Q: The target is a copper-binding protein from unclassified Rhodospirillales, possibly a single domain of it: MAAPSPMSSMGAGHEMRHAGEMQMAHEGHVHAQASGTVNSVDAGAHKVNISHGAIKDLGWPPMTMDFPVAPAVNLKSIKPGSRVNFMLEKGDDGMPVIQSISPTRAGG

The starting design is a 92-residue minibinder: SSEEEPLESLSPMEIMKRLYKFLKRYVERNPDEDPDSEEALKKLAKRILREFLAENGLDEGNENYPGYTAKIPFPYGVDELKELRKKLKRRR

Predicted complex (target, then binder):
């Protein structure tokens, strides 16, 4: 009589484990908060060049990188010289993409 | 017929993109190398990075080598290698 319950299959075993929360906990998609100073913005290519401090969630030292930016991110308020906070997510190919970026101070 | 520029002229992001392709090829050609500890994974990632740099003319004896490792944030490659191993397992 101790047969496993059919309902313990959670409706469809392939339907992700409570996707919203478990996706946020996926270690393979590292999310990292960082801050830095924008050196240049290429809105047409959806890229920003940032000189950032250490990013401990990635083990990165301070460096200057040209980051691709997700299409939904608004770059109009980001100017060279802006100090920014931004969030990176590494894709399947290990390339970090900015998923959010905002000025820490509005340039002045 | 190579369209690839030397690593010395590339940004860190472009170097990381090339290294990822190298990691992918390495994993695909070495399916029997299955590190089962964090230490073994880190050692493998470091070895692959050395092979990548050597293939691009930047071995440990090159005077520019320390500057190149500063362009590639270590531990880049560890998480990527782990993910590539997962993908290999799923295809089986």
């Amino acid at each position: 009589m101790a047969a496993p319950s059919p309902m313990s299959s959670m409706g469809a075993g392939h339907e992700m484990r409570h996707a919203g929360e478990m996706q946020m906990a996926h270690e393979g998609h590292v999310h990292a908060q960082a801050s830095g100073t924008v050196n240049s913005v290429d809105a047409g290519a959806h890229k920003v060049n940032i000189s950032h401090g250490a990013i401990k969630d990635l083990g990165w030292p301070p460096m200057t990188m040209d980051f691709p930016v997700a299409p939904a991110v608004n770059l109009k308020s980001i100017k060279p010289g802006s100090r920014v906070n931004f969030m990176l997510e590494k894709g399947d190919d290990g390339m970090p993409v900015i998923q959010s970026i905002s000025p820490t101070r509005a340039g002045g | 017929s190579s369209e690839e520029e030397p690593l010395e002229s590339l940004s860190p992001m472009e170097i990381m993109k090339r290294l990822y392709k190298f990691l992918k090829r390495y994993v695909e050609r070495n399916p029997d190398e299955d590190p089962d500890s964090e230490e073994a994974l880190k050692k493998l990632a470091k070895r692959i990075l050395r092979e990548f740099l050597a293939e691009n003319g930047l071995d440990e004896g090159n005077e520019n080598y320390p500057g190149y490792t500063a362009k590639i944030p270590f531990p880049y490659g560890v998480d990527e290698l782990k993910e590539l191993r997962k993908k290999l397992k799923r295809r089986r």

Where do they meet?

A: The binder's first and fourth helices, with a loop, face two stretches of the target: Leu58 to Pro68, and Lys90 to Pro96. All structures here are computed rather than measured, as is every verdict on whether binding rises, falls or holds.

Q: The first step mutates the binder with F74N, E83S and K87R. What happens?

A: Predicted affinity is lower, and no reliable pose emerges. The original residues only graze the target's Gly59, Gly28 and Asp92, respectively, so their contacts don't explain the drop.

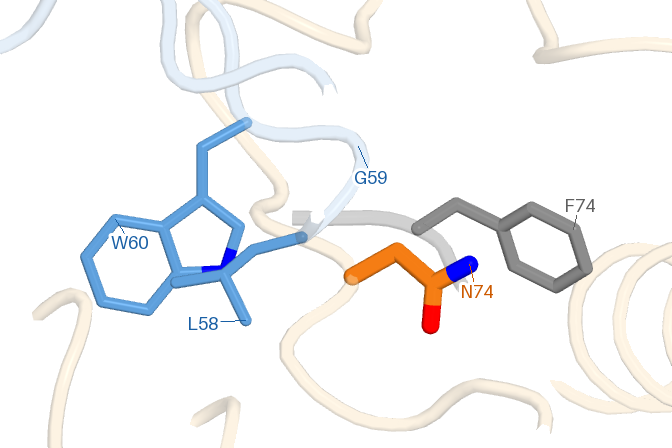
F74N beside target Leu58, Gly59 and Trp60, with the old side chain gray, the new one orange and target residues blue. Dashes in these pictures mark polar contacts in a single prediction; the description keeps to bonds found in a majority of the models.

Q: What about M16S?

A: It lowers predicted affinity. The binder's Met16 lies against the target's Trp60 and Pro96. The variant's pose is uncertain, but small, polar serine probably cannot fill that nonpolar space.

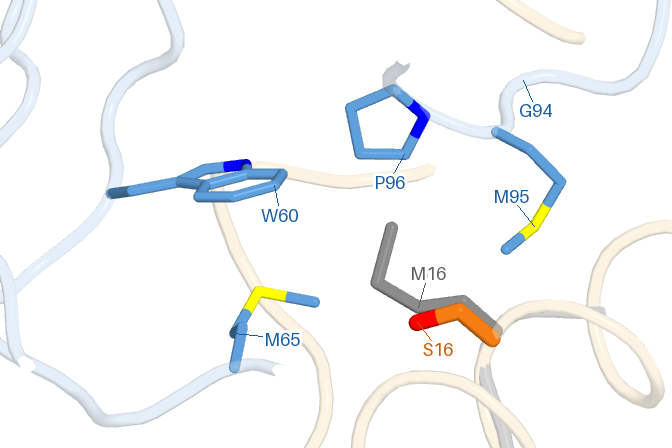
M16S overlaid on the earlier pose, near target Trp60, Met65 and Pro96.

Q: And F74Y?

A: Predicted affinity is about the same, though the pose is doubtful. The binder's Phe74 only brushes target Gly59, so an added hydroxyl may have little to disturb. The baseline stays.

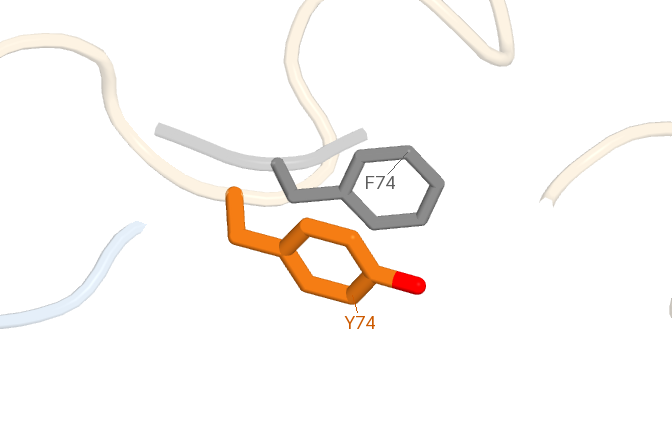
F74Y, with no target residue near enough to draw.

Q: How do P12A, Y20H and E83R fare together?

A: Predicted affinity falls, with no settled pose. In the baseline, binder Pro12 rests on target Met65, while binder Tyr20 touches target Asp92 and Asp93 and hydrogen-bonds to the Asp92 backbone. Smaller replacements could weaken both patches, but no one mutation can be blamed.

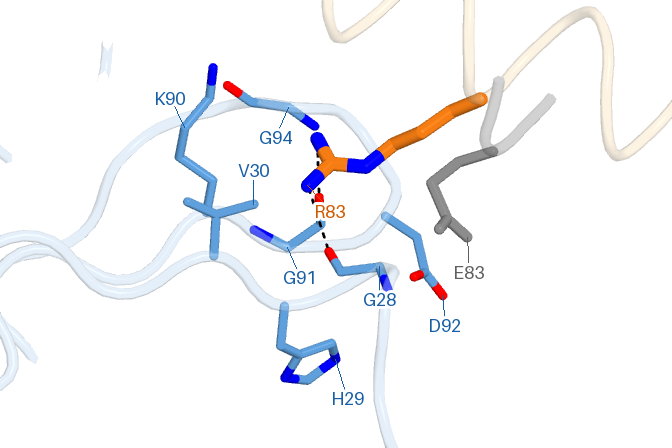
E83R near target Gly28, Lys90 and Asp92.

Q: What of P12A with M13K and K71R?

A: This gives lower predicted affinity and an unreliable pose. The binder's Met13 nestles among target Met65, Phe67, Pro68, Met95 and Pro96, a greasy setting that plausibly disfavors charged lysine. Binder Lys71 only skims target Met63. The mutations' effects can't be separated.

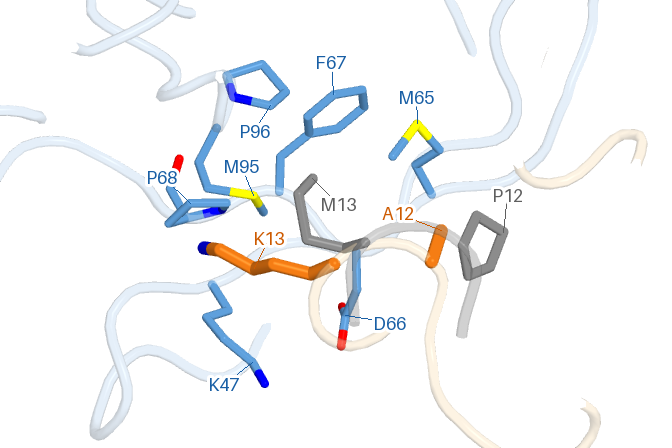
M13K and P12A overlaid on the earlier pose, near target Met65, Phe67 and Met95.

Q: And E83K alone?

A: Predicted affinity hardly moves, so the baseline stands. The side chain trades a faint contact with target Gly28 for faint ones with Lys90, Gly91 and Asp92, and binder Met13 loses target Phe67. Position 83 seems too peripheral for this charge reversal to matter.

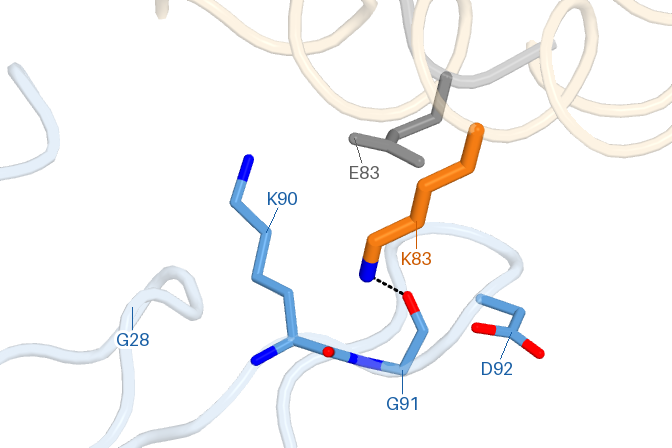
E83K near target Gly28, Lys90, Gly91 and Asp92.

Q: What does Y20R do?

A: Predicted affinity drops, and the pose is unresolved. Arginine might seem suited to the target's Asp92 and Asp93, but tyrosine's rigid ring and backbone hydrogen bond apparently serve this loop better than a positive charge.

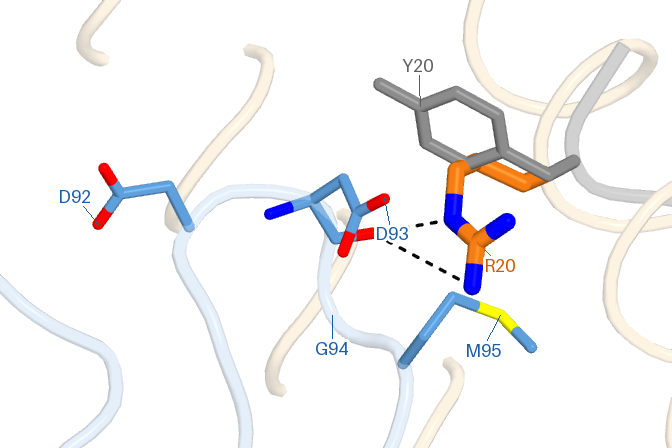
Y20R beside target Asp92, Asp93, Gly94 and Met95.

Q: And P12L?

A: The result is lower predicted affinity, without a dependable pose. Leucine is nonpolar too, so binder Pro12 may matter for its compact fit against target Met65, or for shaping the start of the first helix.

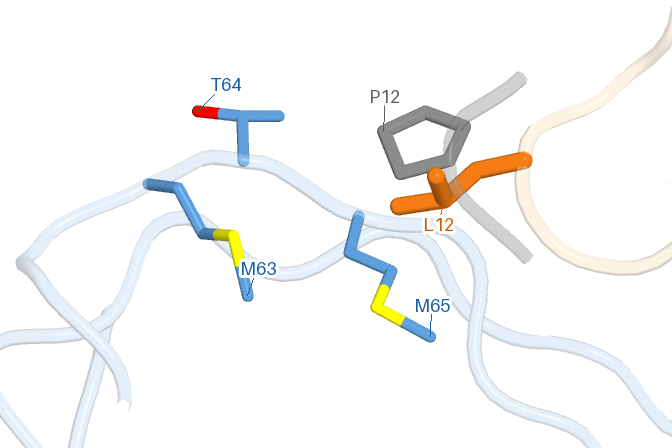
P12L beside target Met63, Thr64 and Met65.

Q: How about E80I?

A: Predicted affinity is essentially unchanged, and the mutation isn't kept. Binder Glu80 forms a salt bridge with target Lys90 and touches Gly94; isoleucine touches both without the charge pairing. Binder Tyr76 gains a hydrogen bond to the target's Gly94 backbone, while binder Tyr20 loses its packing against target Asp92. These changes may offset one another.

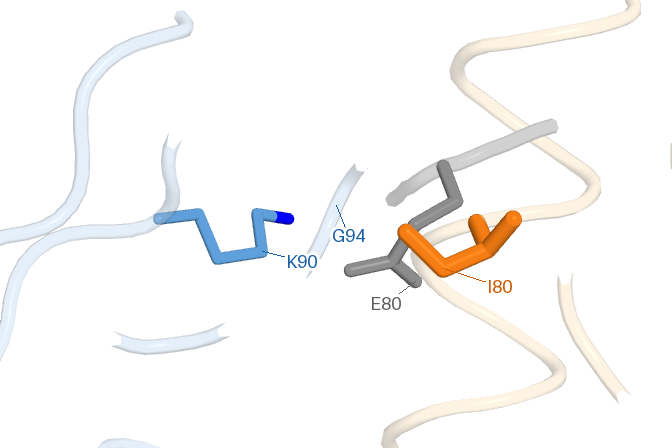
E80I with target Lys90 and Gly94.

Q: What comes of M16F, E80N and E83L?

A: Predicted affinity is lower, and the binder can't be placed reliably. A rigid phenylalanine may fit target Trp60 and Pro96 less well than flexible methionine, and asparagine cannot keep the salt bridge to target Lys90. Neither effect is isolated.

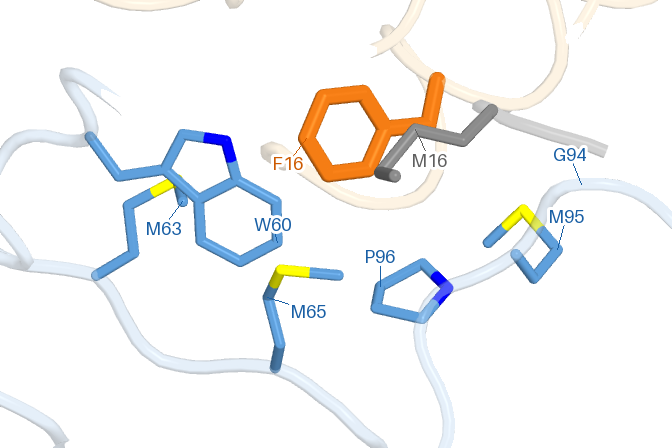
M16F near target Trp60, Met65 and Pro96.

Q: And M16F with Y20R and E83L?

A: Predicted affinity declines, with the pose in doubt. Y20R does that alone, presumably by giving up tyrosine's hold on target Asp92, so this step says little about the other two.

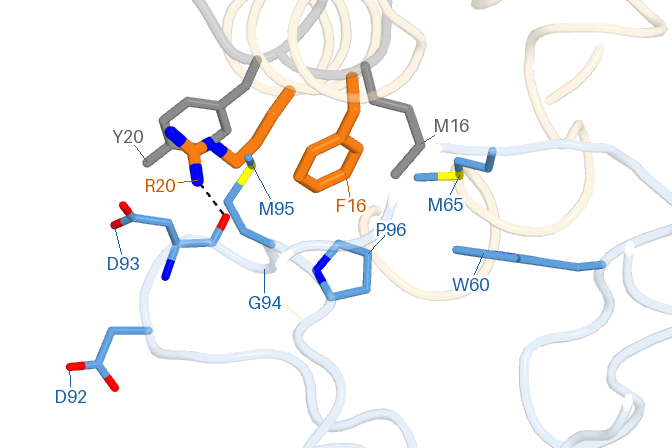
M16F and Y20R near target Trp60, Asp92, Asp93 and Pro96.

Q: What about K17R, E80K and E83D?

A: Together they lower predicted affinity and leave no clear pose. Binder Lys17 lies on target Met95, as arginine also could. E80K puts a positive charge where glutamate pairs with target Lys90, so repulsion is one possible cause.

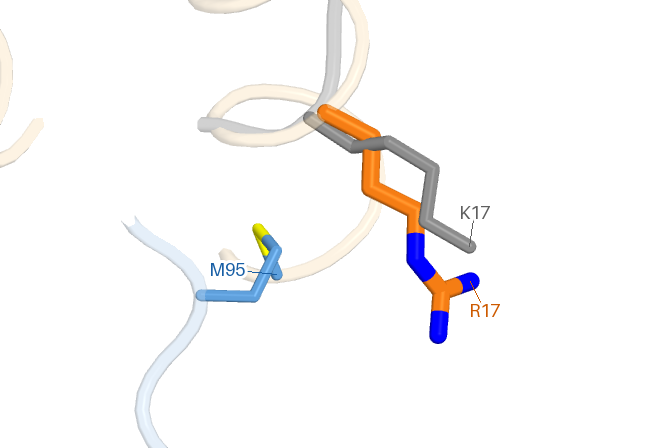
K17R overlaid on the earlier pose, beside target Met95.

Q: And P73A, Y76N and E83K?

A: Predicted affinity goes down, and the pose is uncertain. Binder Pro73 sits on target Trp60 and Met63, and binder Tyr76 on target Gly94. Since E83K alone is about neutral, shrinking one or both of these side chains is the likelier cause.

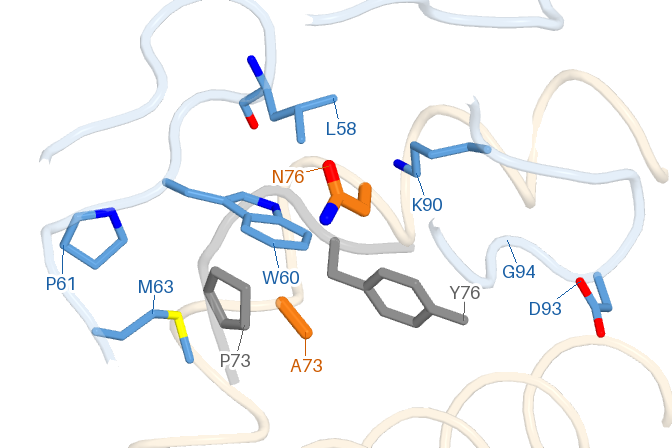
Y76N and P73A overlaid on the earlier pose, near target Trp60, Met63 and Gly94.

Q: How do M13L, Y20K and Y76W turn out?

A: They give lower predicted affinity and no trustworthy pose. Branched leucine may fit poorly between target Met65 and Met95, and lysine lacks the ring that binder Tyr20 lays on target Asp92 and Asp93. Tryptophan's effect near target Gly94 can't be separated from these.

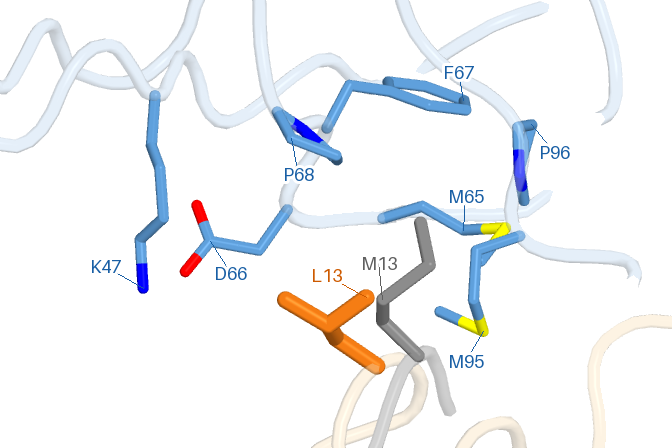
M13L overlaid on the earlier pose, near target Met65, Phe67 and Met95.

Q: How do E8Y, K17R and Y76W turn out?

A: Predicted affinity is higher, and this becomes the baseline. The pose shifts. Where tyrosine touched only target Gly94, binder Trp76 hydrogen-bonds to that residue's backbone and spreads over target His31, Leu58, Leu88, Glu89, Lys90 and Pro96. Binder Arg17 keeps target Met95 and adds a salt bridge to Asp93, while position 8 makes no lasting contact before or after.

Elsewhere, binder Tyr20 shifts its packing from target Asp92 to Gly94 and Met95, binder Phe74 gains a backbone hydrogen bond to target Trp60, and binder Pro75 leaves target Gly59. The larger ring and new charge pair plausibly help, but both mutations also appear in combinations that fare worse, and neither is tested alone.

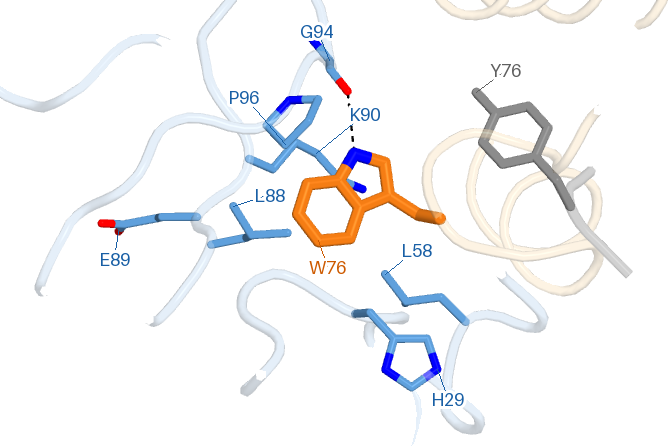
Y76W near target Leu58, Leu88, Lys90 and Gly94, with the old binder overlaid on the new pose.

Q: On that baseline, what does P75L do?

A: Predicted affinity is far lower, with no reliable pose. In the baseline, binder Pro75 touches target Met95, and its backbone hydrogen-bonds to target Trp60. Leucine may crowd this spot or loosen the backbone near the start of the fourth helix.

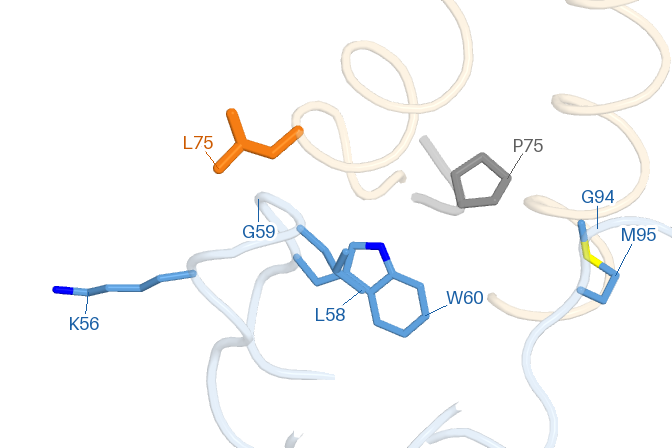
P75L overlaid on the earlier pose, near target Gly59, Trp60 and Met95.

Q: And P73Y, F74T and K86E?

A: Predicted affinity falls steeply, and the pose is unresolved. Binder Pro73 fits against target Trp60, Pro61 and Met63, and the backbone of binder Phe74 bonds to Trp60; binder Lys86 has no lasting contact. Distorting the binder beside Trp60 is a plausible cause, though the mutations aren't separated.

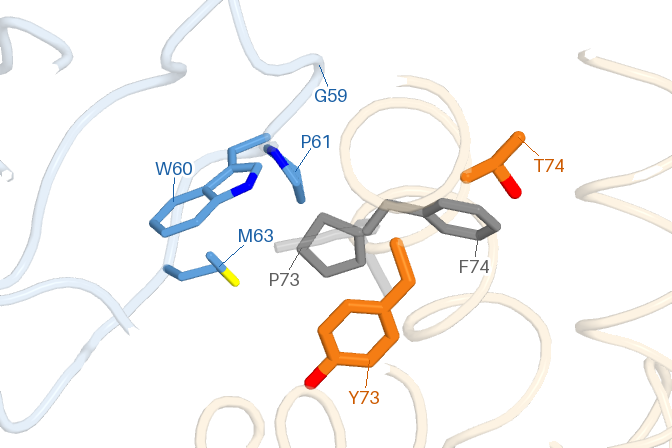
P73Y and F74T overlaid on the earlier pose, near target Trp60, Pro61 and Met63.

Q: What about G77V?

A: It raises predicted affinity and is carried forward. Glycine grazes target Leu58, whereas valine makes no lasting contact. As the pose shifts, binder Met13, Met16 and Pro75 gain target Pro68, Met95 and Gly59, respectively. Binder Phe74 loses its bond to target Trp60, binder Pro75 loses target Met95, and binder Trp76 loses target Leu58. The benefit seems indirect, perhaps from replacing a flexible glycine within a helix.

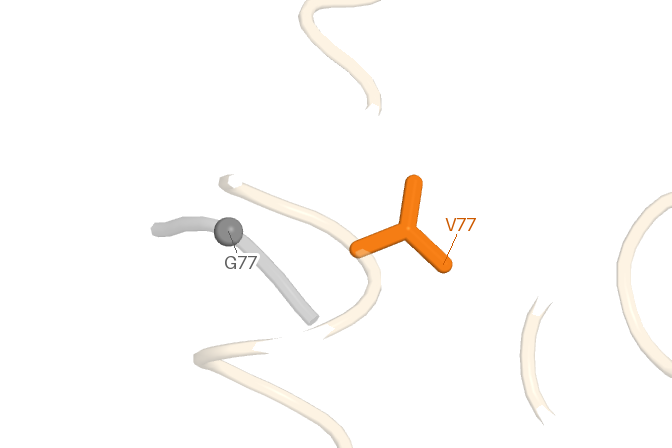
G77V, with the old binder overlaid on the new pose and no target residue close enough to draw.

Q: And R92Q?

A: Predicted affinity is higher, making this the baseline. Neither side chain at the binder's last position holds a contact with the target, and binder Met13 loses target Met95. The contacts don't explain the gain.

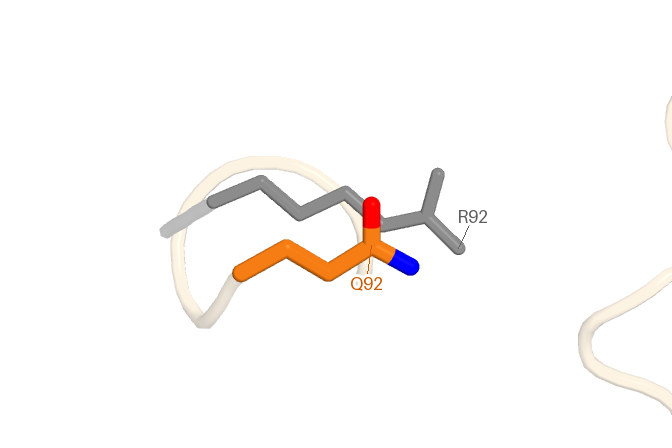
R92Q, with no target residue within drawing range.

Q: Which design is best overall?

A: The one carrying E8Y, K17R, Y76W, G77V and R92Q. Its predicted affinity is far higher than the start's, and its interface is modelled with confidence: SSEEEPLYSLSPMEIMRRLYKFLKRYVERNPDEDPDSEEALKKLAKRILREFLAENGLDEGNENYPGYTAKIPFPWVVDELKELRKKLKRRQ

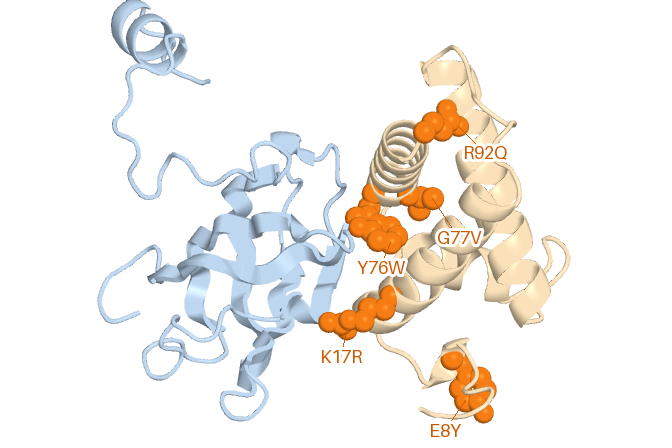
The final complex, with the target pale blue, the binder pale orange and side chains that differ from the start as orange spheres.

Q: What does this target want from a binder?

A: The predictions favor nonpolar packing on the target's Trp60, Met63, Met65, Phe67, Pro68, Met95 and Pro96. The binder supplies it with compact prolines at 12 and 73 and flexible methionines at 13 and 16, while its Pro75 rests on target Gly59.

At the target's Asp92 to Gly94 loop, they favor aromatics that also hydrogen-bond to the backbone: binder Tyr20 to Asp92 and binder Trp76 to Gly94. Binder Arg17 lies on target Met95, though its salt bridge is absent from the final model. Binder Asp79 and Glu80 pair with target Lys90, but isoleucine is tolerated at 80. Valine is preferred to glycine at 77.

The clearest things to avoid are serine at 16, arginine at 20, and leucine in place of proline at 12 or especially 75. Replacing the binder's Met13 or Pro73 also looks unfavorable, though that evidence comes only from combined mutations.